The target is subunit F of the V-type ATP synthase from Thermoprotei. The site is a mostly helical surface where glutamates flank a hydrophobic patch, with loops along its edge.

Target sequence: MCELSIAAIGSSRLVESFSIIGARTVIVDDPKSEEGLAKVMEAIANYKTVIIEEEIYSNVKEKLESVLSGMRYPPLIVVVPDLKNRGTSRLKDLHELLSVAVGVRLKWPR

Starting antibody Fv: VH: EVQLLESGGGLVQPGGSLRLSCAASGFTFSKYSMSWVRQAPGKGLEWVSAISSSGGSTYYADSVKGRFTISRDNSKNTLYLQMNSLRAEDTAVYYCAKRLTKFSAFSFWGQGTLVTVSS VL: DIVMTQSPDSLAVSLGERATINCKSSQSDEYNDRGELPVAWYQQKPGQPPKLLIYWLIFRYSGVPDRFSGSGSGTDFTLTISSLQAEDVAVYYCQQLYNTKWTFGQGTKVEIK

The predicted pose of the binder on its target:
């Protein structure tokens, strides 16, 4: 079985573009629900890096920080802009999001 | 309203087999992971088995592995537990439980069905 | 494998007083760095199935009164009922998920003193 170290959390199937870097993708329809919160917490528990869309993060931020402060080895949390609000170039958009997710700006022609 | 109704319990001899069913309603069954949890009379809770929303992943407690098989039919909104090679220590009330997510707590429980394994 | 040990086994508390239930998880050499230790608490009244009270250590499930709270860190966890009510007479179970196995504590019976 593959061992995944990266999870990517988004509100739509567009988050599946992160699978290109090996991320396990998680769709959260309603971040205010118990189900939505539990999905975020599962990612926190099972991955070393968690990429999370801005809208979802803003809805869970206080609860998330409370859990993280009690964790022995909390994951790196990377907040990214919502995919649904991105422009039209799929490859360029993915490249920019990957740069944010890995903490480096990839050198890419405009 | 969420409802889980277990059935299929009863008296069975050691070494026998029994199939439990859990009819689900009030939620989109195919979206949720499910579990069986049992409680021997006068005793505490013991997790038995878990299954993913699609049925693609199954998990078992060591005490039942190889003897019990969890399954689901999402078209019938029904969870199953096939119990083979039953032992006296399998005597318990068996609860069907809905999970919040794949790896989370048991958010809703049925009323349970009694399985008695006795000569 | 994880063992969840609750203390006390039985607790008698006067109405309106605080009830405190402790739960300790055994540690495993197989502990991973991802913090896979989601703790939950359940209430079971006589003749009824269990009901979820607390999930992910501290979050109250929908409909659970705010007198119930969860806390803890590492291997030590606590359920607190800040002002015991008559309807809180029940057996309480802690539960931890680790390595795809759900393990329950042995239960703590709470009674009115």
């Amino acid at each position: 079985m593959c061992e995944l170290s990266i999870a990517a959390i988004g509100s739509s199937r567009l988050v599946e573009s992160f699978s290109i870097i090996g991320a396990r993708t998680v769709i959260v329809d309603d971040p205010k629900s118990e189900e939505g919160l539990a999905k975020v917490m599962e990612a926190i528990a099972n991955y070393k890096t968690v990429i999370i869309e801005e809208e979802i993060y803003s809805n869970v931020k206080e609860k998330l920080e409370s859990v993280l402060s009690g964790m022995r080895y909390p994951p790196l949390i990377v907040v990214v802009p919502d995919l649904k609000n991105r422009g039209t170039s799929r490859l360029k958009d993915l490249h920019e999001l990957l740069s944010v997710a890995v903490g480096v700006r990839l050198k890419w022609p405009r | 309203e969420v409802q889980l109704l277990e059935s299929g319990g009863g008296l069975v001899q050691p070494g026998g087999s029994l199939r439990l069913s859990c009819a689900a309603s009030g939620f989109t069954f195919s979206k949720y992971s499910m579990s069986w949890v049992r409680q021997a009379p006068g005793k505490g809770l013991e997790w038995v088995s878990a299954i993913s929303s699609s049925g693609g992943s199954t998990y078992y407690a060591d005490s039942v592995k190889g003897r019990f098989t969890i399954s689901r039919d999402n078209s019938k909104n029904t969870l199953y537990l096939q119990m083979n090679s039953l032992r006296a220590e399998d005597t318990a009330v068996y609860y069907c439980a809905k999970r919040l997510t794949k790896f989370s707590a048991f958010s809703f429980w049925g009323q349970g069905t009694l399985v008695t394994v006795s000569s | 494998d994880i063992v969840m040990t609750q203390s006390p086994d039985s607790l008698a508390v006067s109405l309106g007083e605080r009830a405190t239930i402790n739960c300790k998880s055994s540690q495993s050499d197989e502990y991973n760095d991802r913090g896979e230790l989601p703790v939950a608490w359940y209430q079971q009244k006589p003749g009824q199935p269990p009901k979820l009270l607390i999930y992910w250590l501290i979050f109250r499930y929908s409909g659970v009164p705010d007198r119930f709270s969860g806390s803890g860190s590492g291997t030590d966890f606590t359920l607190t009922i800040s002002s015991l009510q008559a309807e809180d007479v029940a057996v309480y179970y802690c539960q931890q998920l680790y390595n795809t196995k759900w393990t329950f504590g042995q239960g703590t019976k709470v009674e009115i003193k």

Binder residues are marked HC (heavy chain) or LC (light chain) and numbered sequentially along each chain; unmarked residues are the target's. All structures and binding outcomes here are computed, and none has been checked by experiment. Each mutant is compared with the parent sequence, the best design up to that point.

Is HC K102E + HC F103Q predicted to harm or help the complex?

Prediction: It helps, and this mutant becomes the parent sequence. Both old CDR-H3 residues only graze E42. HC E102 still does, but HC Q103 packs against E42, hydrogen-bonds to it through the backbone and also bonds to N46. LC R34 gains contacts with Y47 and K48. Glutamine plausibly suits this polar spot better than phenylalanine, though neither mutation is tested alone.

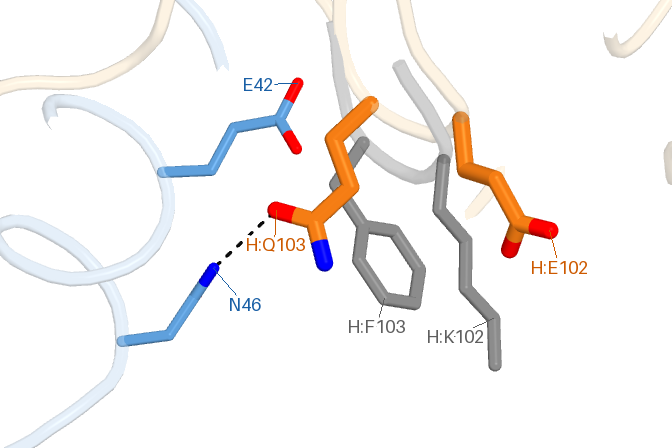
HC F103Q + HC K102E, with old side chains in gray, new ones in orange and target E42 and N46 in blue. In every panel, a dashed line is a polar contact in that particular model; the discussion ignores those that don't recur across predictions.

Does LC Y31E + LC Y61F push the expected affinity up or down?

Prediction: Neither direction, it seems, so the parent sequence stays. LC position 31 has no stable contact in parent or mutant. LC F61 lies against E34 as the tyrosine does, suggesting that the hydroxyl is dispensable.

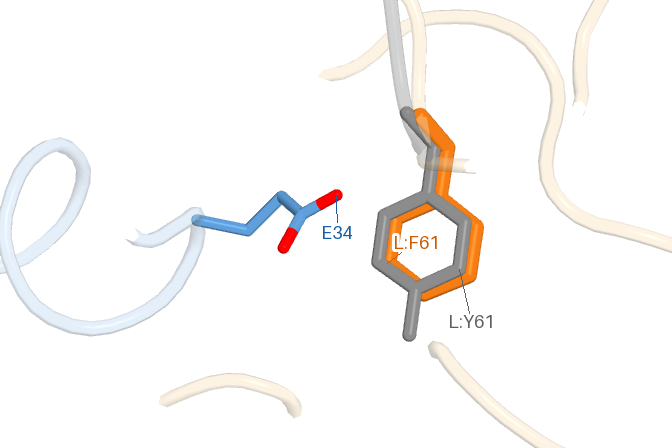
LC Y61F beside target E34.

Is modelled binding worse or better with HC L100V + HC S104E + LC S62G?

Prediction: Far worse, and the mutant is dropped. In the parent, HC L100 rests on E34, E35 and A38, HC S104 skims A38 and E42, and LC S62 makes a backbone hydrogen bond to E34. The mutant cannot be placed reliably on the target. Valine's shorter reach, a new negative charge near E42 or glycine's flexibility could each contribute.

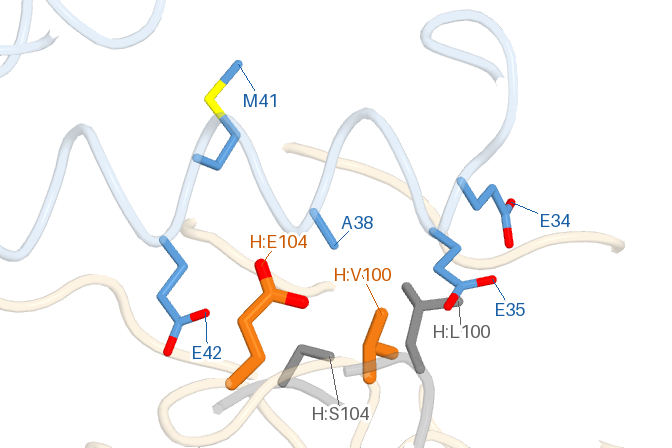
HC L100V + HC S104E with target E34, E35, A38, M41 and E42.

True or false: with LC I58V, the binder is predicted to bind less well than the parent sequence.

Prediction: False; it binds about as well, and the parent is kept. The isoleucine touches V67, whereas valine touches K63. Some packing on L37, V67 and M71 disappears elsewhere, at no evident cost.

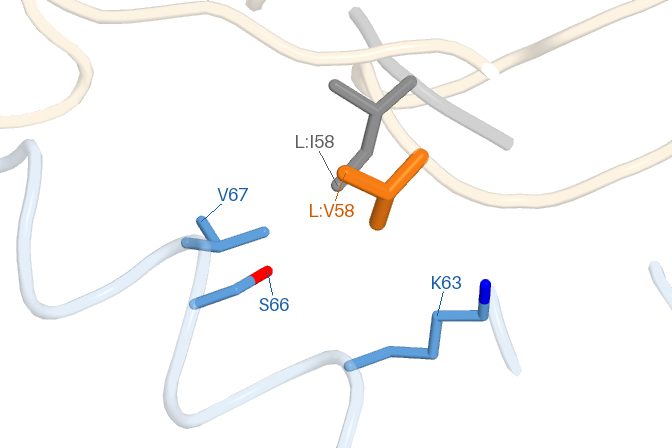
LC I58V with target K63, S66 and V67.

Is HC L100T harmful or helpful to the modelled complex?

Prediction: Very harmful, so leucine stays. Its packing on E34, E35 and A38 gives way to a complex with no dependable arrangement. Threonine is shorter, polar and branched near the backbone, and probably cannot cover the alanine and the glutamates' carbon stems as leucine does.

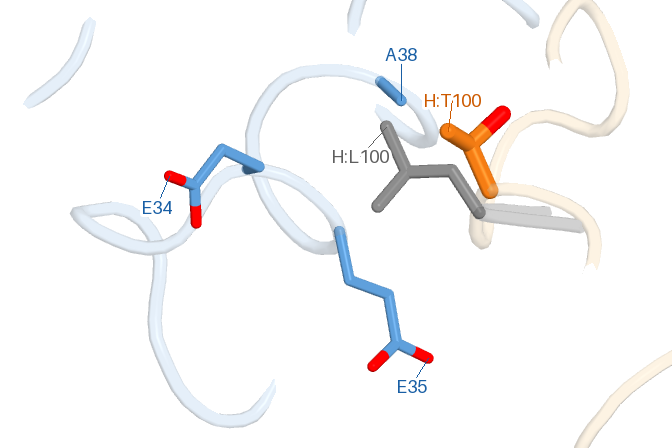
HC L100T laid onto the parent's pose, with target E34, E35 and A38.

Would you expect HC Q103H + LC G35N to move affinity up or down?

Prediction: Down, and neither mutation is kept. Histidine preserves the E42 contacts but loses the hydrogen bond to N46. Where LC G35 only brushes R72, asparagine packs against M71 and Y73 and bonds to the Y73 backbone. HC K31 gains a salt bridge to E35, while LC R34 loses its Y47 bond and K48 packing. The losses appear to outweigh the gains, though either mutation could be responsible.

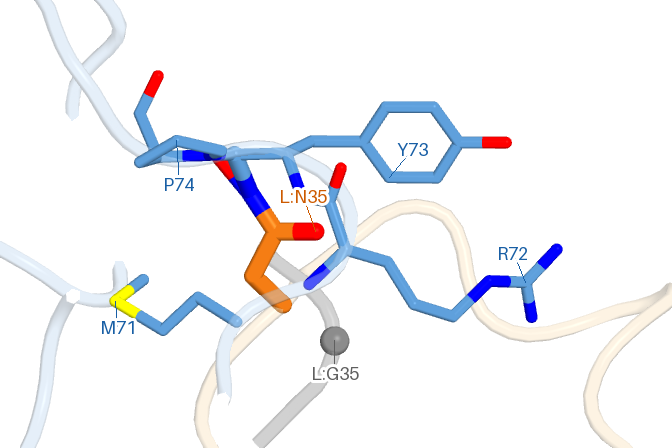
LC G35N with target M71, R72, Y73 and P74.

Is computed binding worse or better with LC N32Q + LC R34Y + LC Y55F?

Prediction: Neither; it is roughly unchanged, and the parent sequence stands. LC Q32 newly skims R72 and Y73. LC Y34 keeps arginine's packing on K48 but gives up A45, Y47 and M71, a loss perhaps offset by a new backbone bond from LC D29 to R72. LC F55 retains E34 and L37 and adds A38, suggesting that the ring matters more than its hydroxyl.

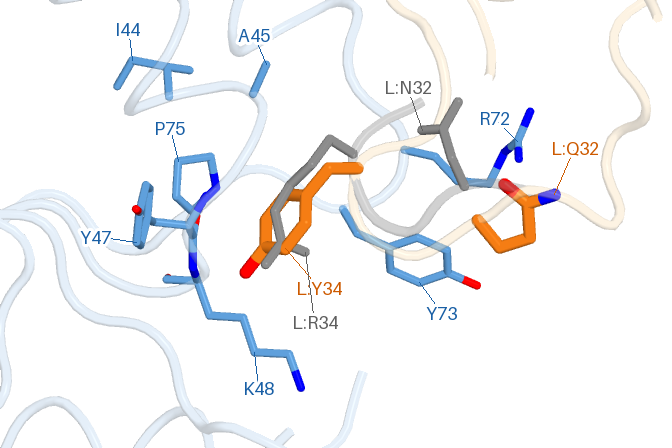
LC R34Y + LC N32Q with target residues including A45, Y47, K48, R72 and Y73.

True or false: HC T101A leaves predicted binding weaker than the parent's.

Prediction: False; it binds better now and becomes the parent sequence. Threonine contacts E35, A38 and E42 and hydrogen-bonds to E42, while alanine touches only A38. However, the HC E102 backbone and HC S104 now bond to E42, and HC K31 forms a salt bridge with D29. The smaller side chain may let the loop settle around E42, repaying the bond it gives up.

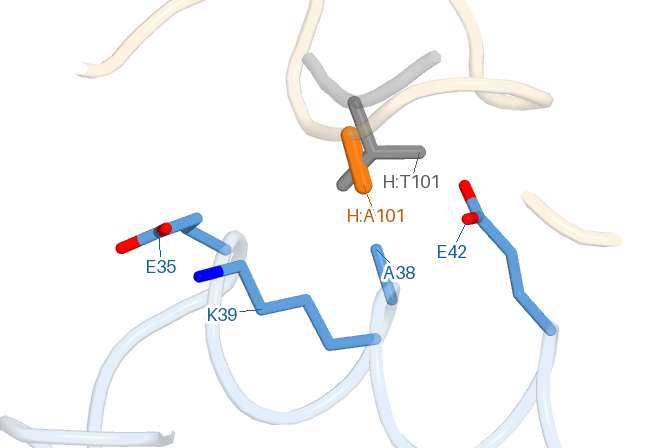
HC T101A with target E35, A38, K39 and E42.

Is HC A101T + HC Q103T + LC Y31E expected to harm or help the complex?

Prediction: It harms it, and the mutant is set aside. HC T101 recovers its bond to E42, but the one from the HC E102 backbone disappears. HC T103 bonds to E42 without glutamine's packing or its link to N46, and LC position 31 still makes no lasting contact. Undoing the alanine and shortening HC Q103 are both plausible causes.

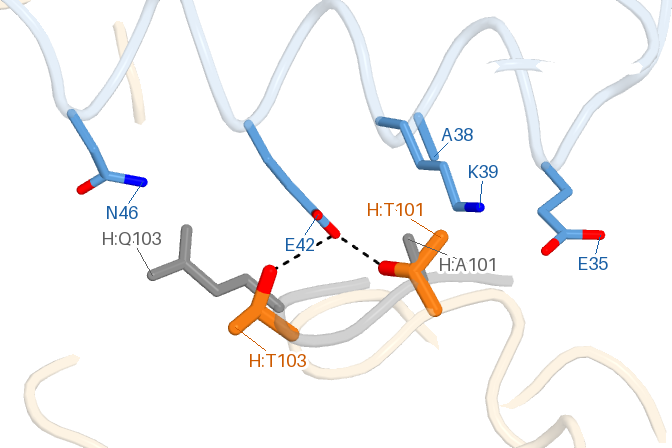
HC A101T + HC Q103T with target E35, A38, K39, E42 and N46.

Does LC Y55D send the computed affinity up or down?

Prediction: Sharply down, so tyrosine remains. This framework residue lies against E34 and L37 in the parent, and the mutant finds no convincing binding position. Aspartate removes the ring and would put a negative charge near E34. The earlier tolerance of phenylalanine fits a need for an uncharged packing surface.

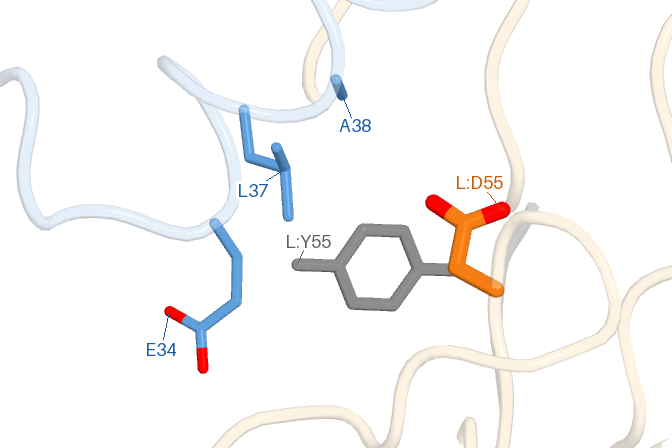
LC Y55D laid onto the parent's pose, with target E34, L37 and A38.

Is predicted binding worse or better with LC I58P + LC F59T + LC Y61E?

Prediction: Much worse, and the parent is retained. Beforehand, LC I58 grazes S66 and V67, LC F59 nestles among L37, M41, K63 and V67, and LC Y61 rests on E34. Afterwards there is no trustworthy pose. Lost aromatic packing, repulsion from E34 and a loop distorted by proline are all possible reasons.

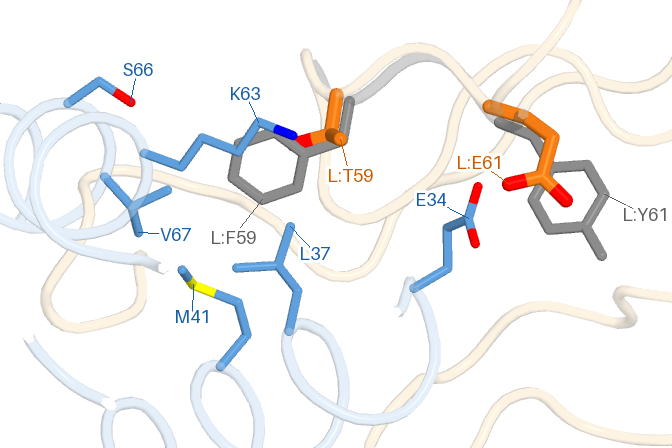
LC F59T + LC Y61E laid onto the parent's pose, with target E34, L37, M41, K63, S66 and V67.

True or false: with LC P38N + LC K101I, modelled binding falls below that of the parent sequence.

Prediction: False; it improves, and both mutations carry forward. Neither position holds a contact before or after. Elsewhere, HC L100 regains A38, and LC D33 meets M71 and bonds to the R72 backbone. The effect is presumably indirect, perhaps through loop shape.

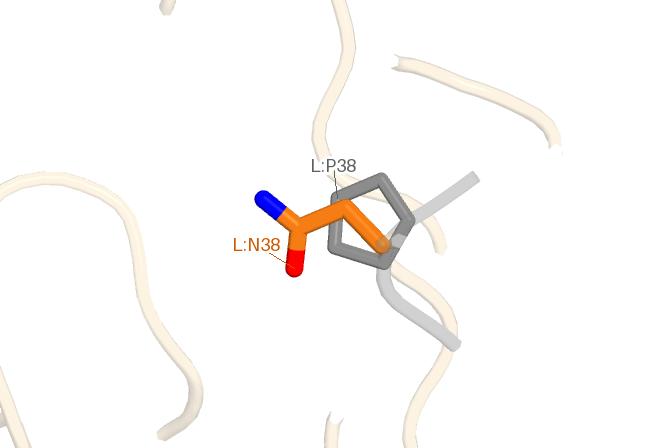
LC P38N, with no target residue close enough to draw.

Is HC A105P + LC G35A + LC E36Y harmful or helpful to the predicted complex?

Prediction: Helpful, making this the parent sequence. None of the old residues steadily touches the target, and of the new ones only LC Y36 does, faintly, at G70 and M71. HC S104 adds a backbone bond to E42, LC R34 bonds to the I44 backbone and HC L100 picks up E35, while HC A101 loses A38 and LC D33 loses M71 and R72. Proline and alanine may stiffen their loops, but the contacts single out no cause.

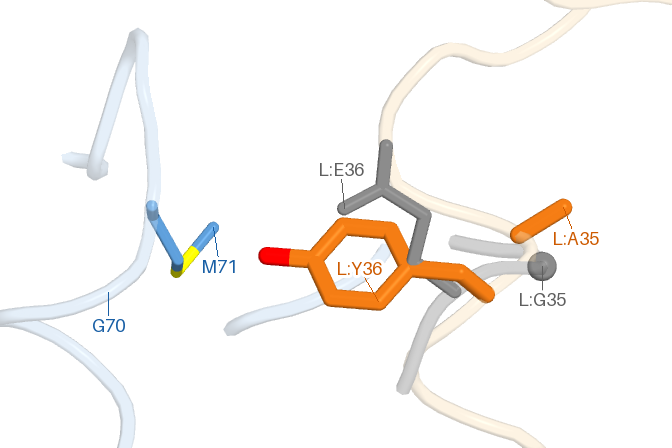
LC E36Y + LC G35A near target G70 and M71.

Would LC L37W push the modelled affinity up or down?

Prediction: Down, so leucine is kept. It sits on A45 and M71, whereas tryptophan lies on V67 and G70, and LC I58 loses its contact with V67. The larger ring seems not to fit leucine's niche and may crowd its neighbour.

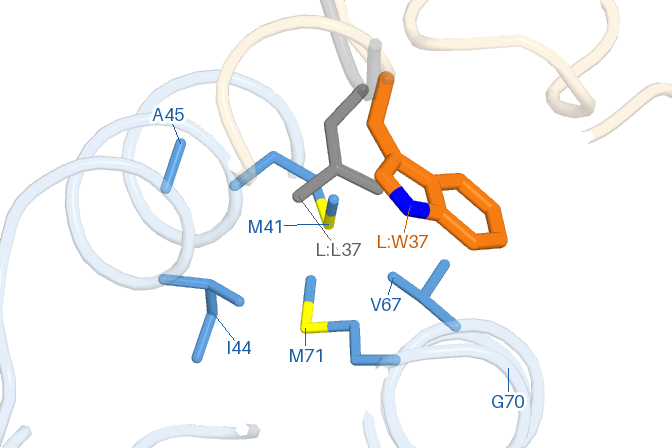
LC L37W with target M41, I44, A45, V67, G70 and M71.

Which design comes out best?

It carries HC T101A + HC K102E + HC F103Q + HC A105P + LC G35A + LC E36Y + LC P38N + LC K101I. It is predicted to bind far better than the starting design, with a confidently modelled interface.

Final sequence: VH: EVQLLESGGGLVQPGGSLRLSCAASGFTFSKYSMSWVRQAPGKGLEWVSAISSSGGSTYYADSVKGRFTISRDNSKNTLYLQMNSLRAEDTAVYYCAKRLAEQSPFSFWGQGTLVTVSS VL: DIVMTQSPDSLAVSLGERATINCKSSQSDEYNDRAYLNVAWYQQKPGQPPKLLIYWLIFRYSGVPDRFSGSGSGTDFTLTISSLQAEDVAVYYCQQLYNTIWTFGQGTKVEIK

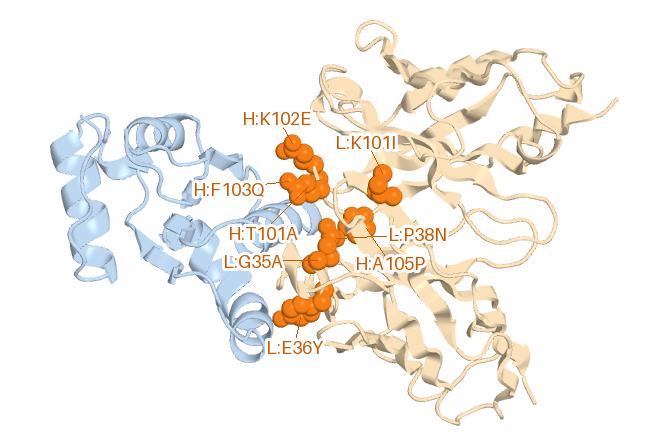
The final complex, with the target pale blue, the binder pale orange and side chains that differ from the start as orange spheres.

What does this target want from a binder?

The predictions favor uncharged packing around E34, E35, L37 and A38, most clearly from leucine at HC 100 and an aromatic ring at LC 55, with another ring at LC 61. LC W56, LC F59 and the moderately sized LC L37 cover the hydrophobic patch formed by M41, A45, V67 and M71.

Around E42 they favor a small alanine at HC 101, hydrogen bonds from HC 102 to HC 104, largely through the backbone, and a glutamine at HC 103 that reaches N46. At the edges, LC R34 bonds to the target backbone, though it appears replaceable, and HC K31 pairs with D29. Loop positions with little direct contact are also worth varying.

They disfavor short, branched replacements for HC L100, tryptophan at LC 37 and aspartate at LC 55. Acids at HC 104 and LC 61, and loss of the LC F59 ring, are suspect too, although that evidence comes only from combined mutations.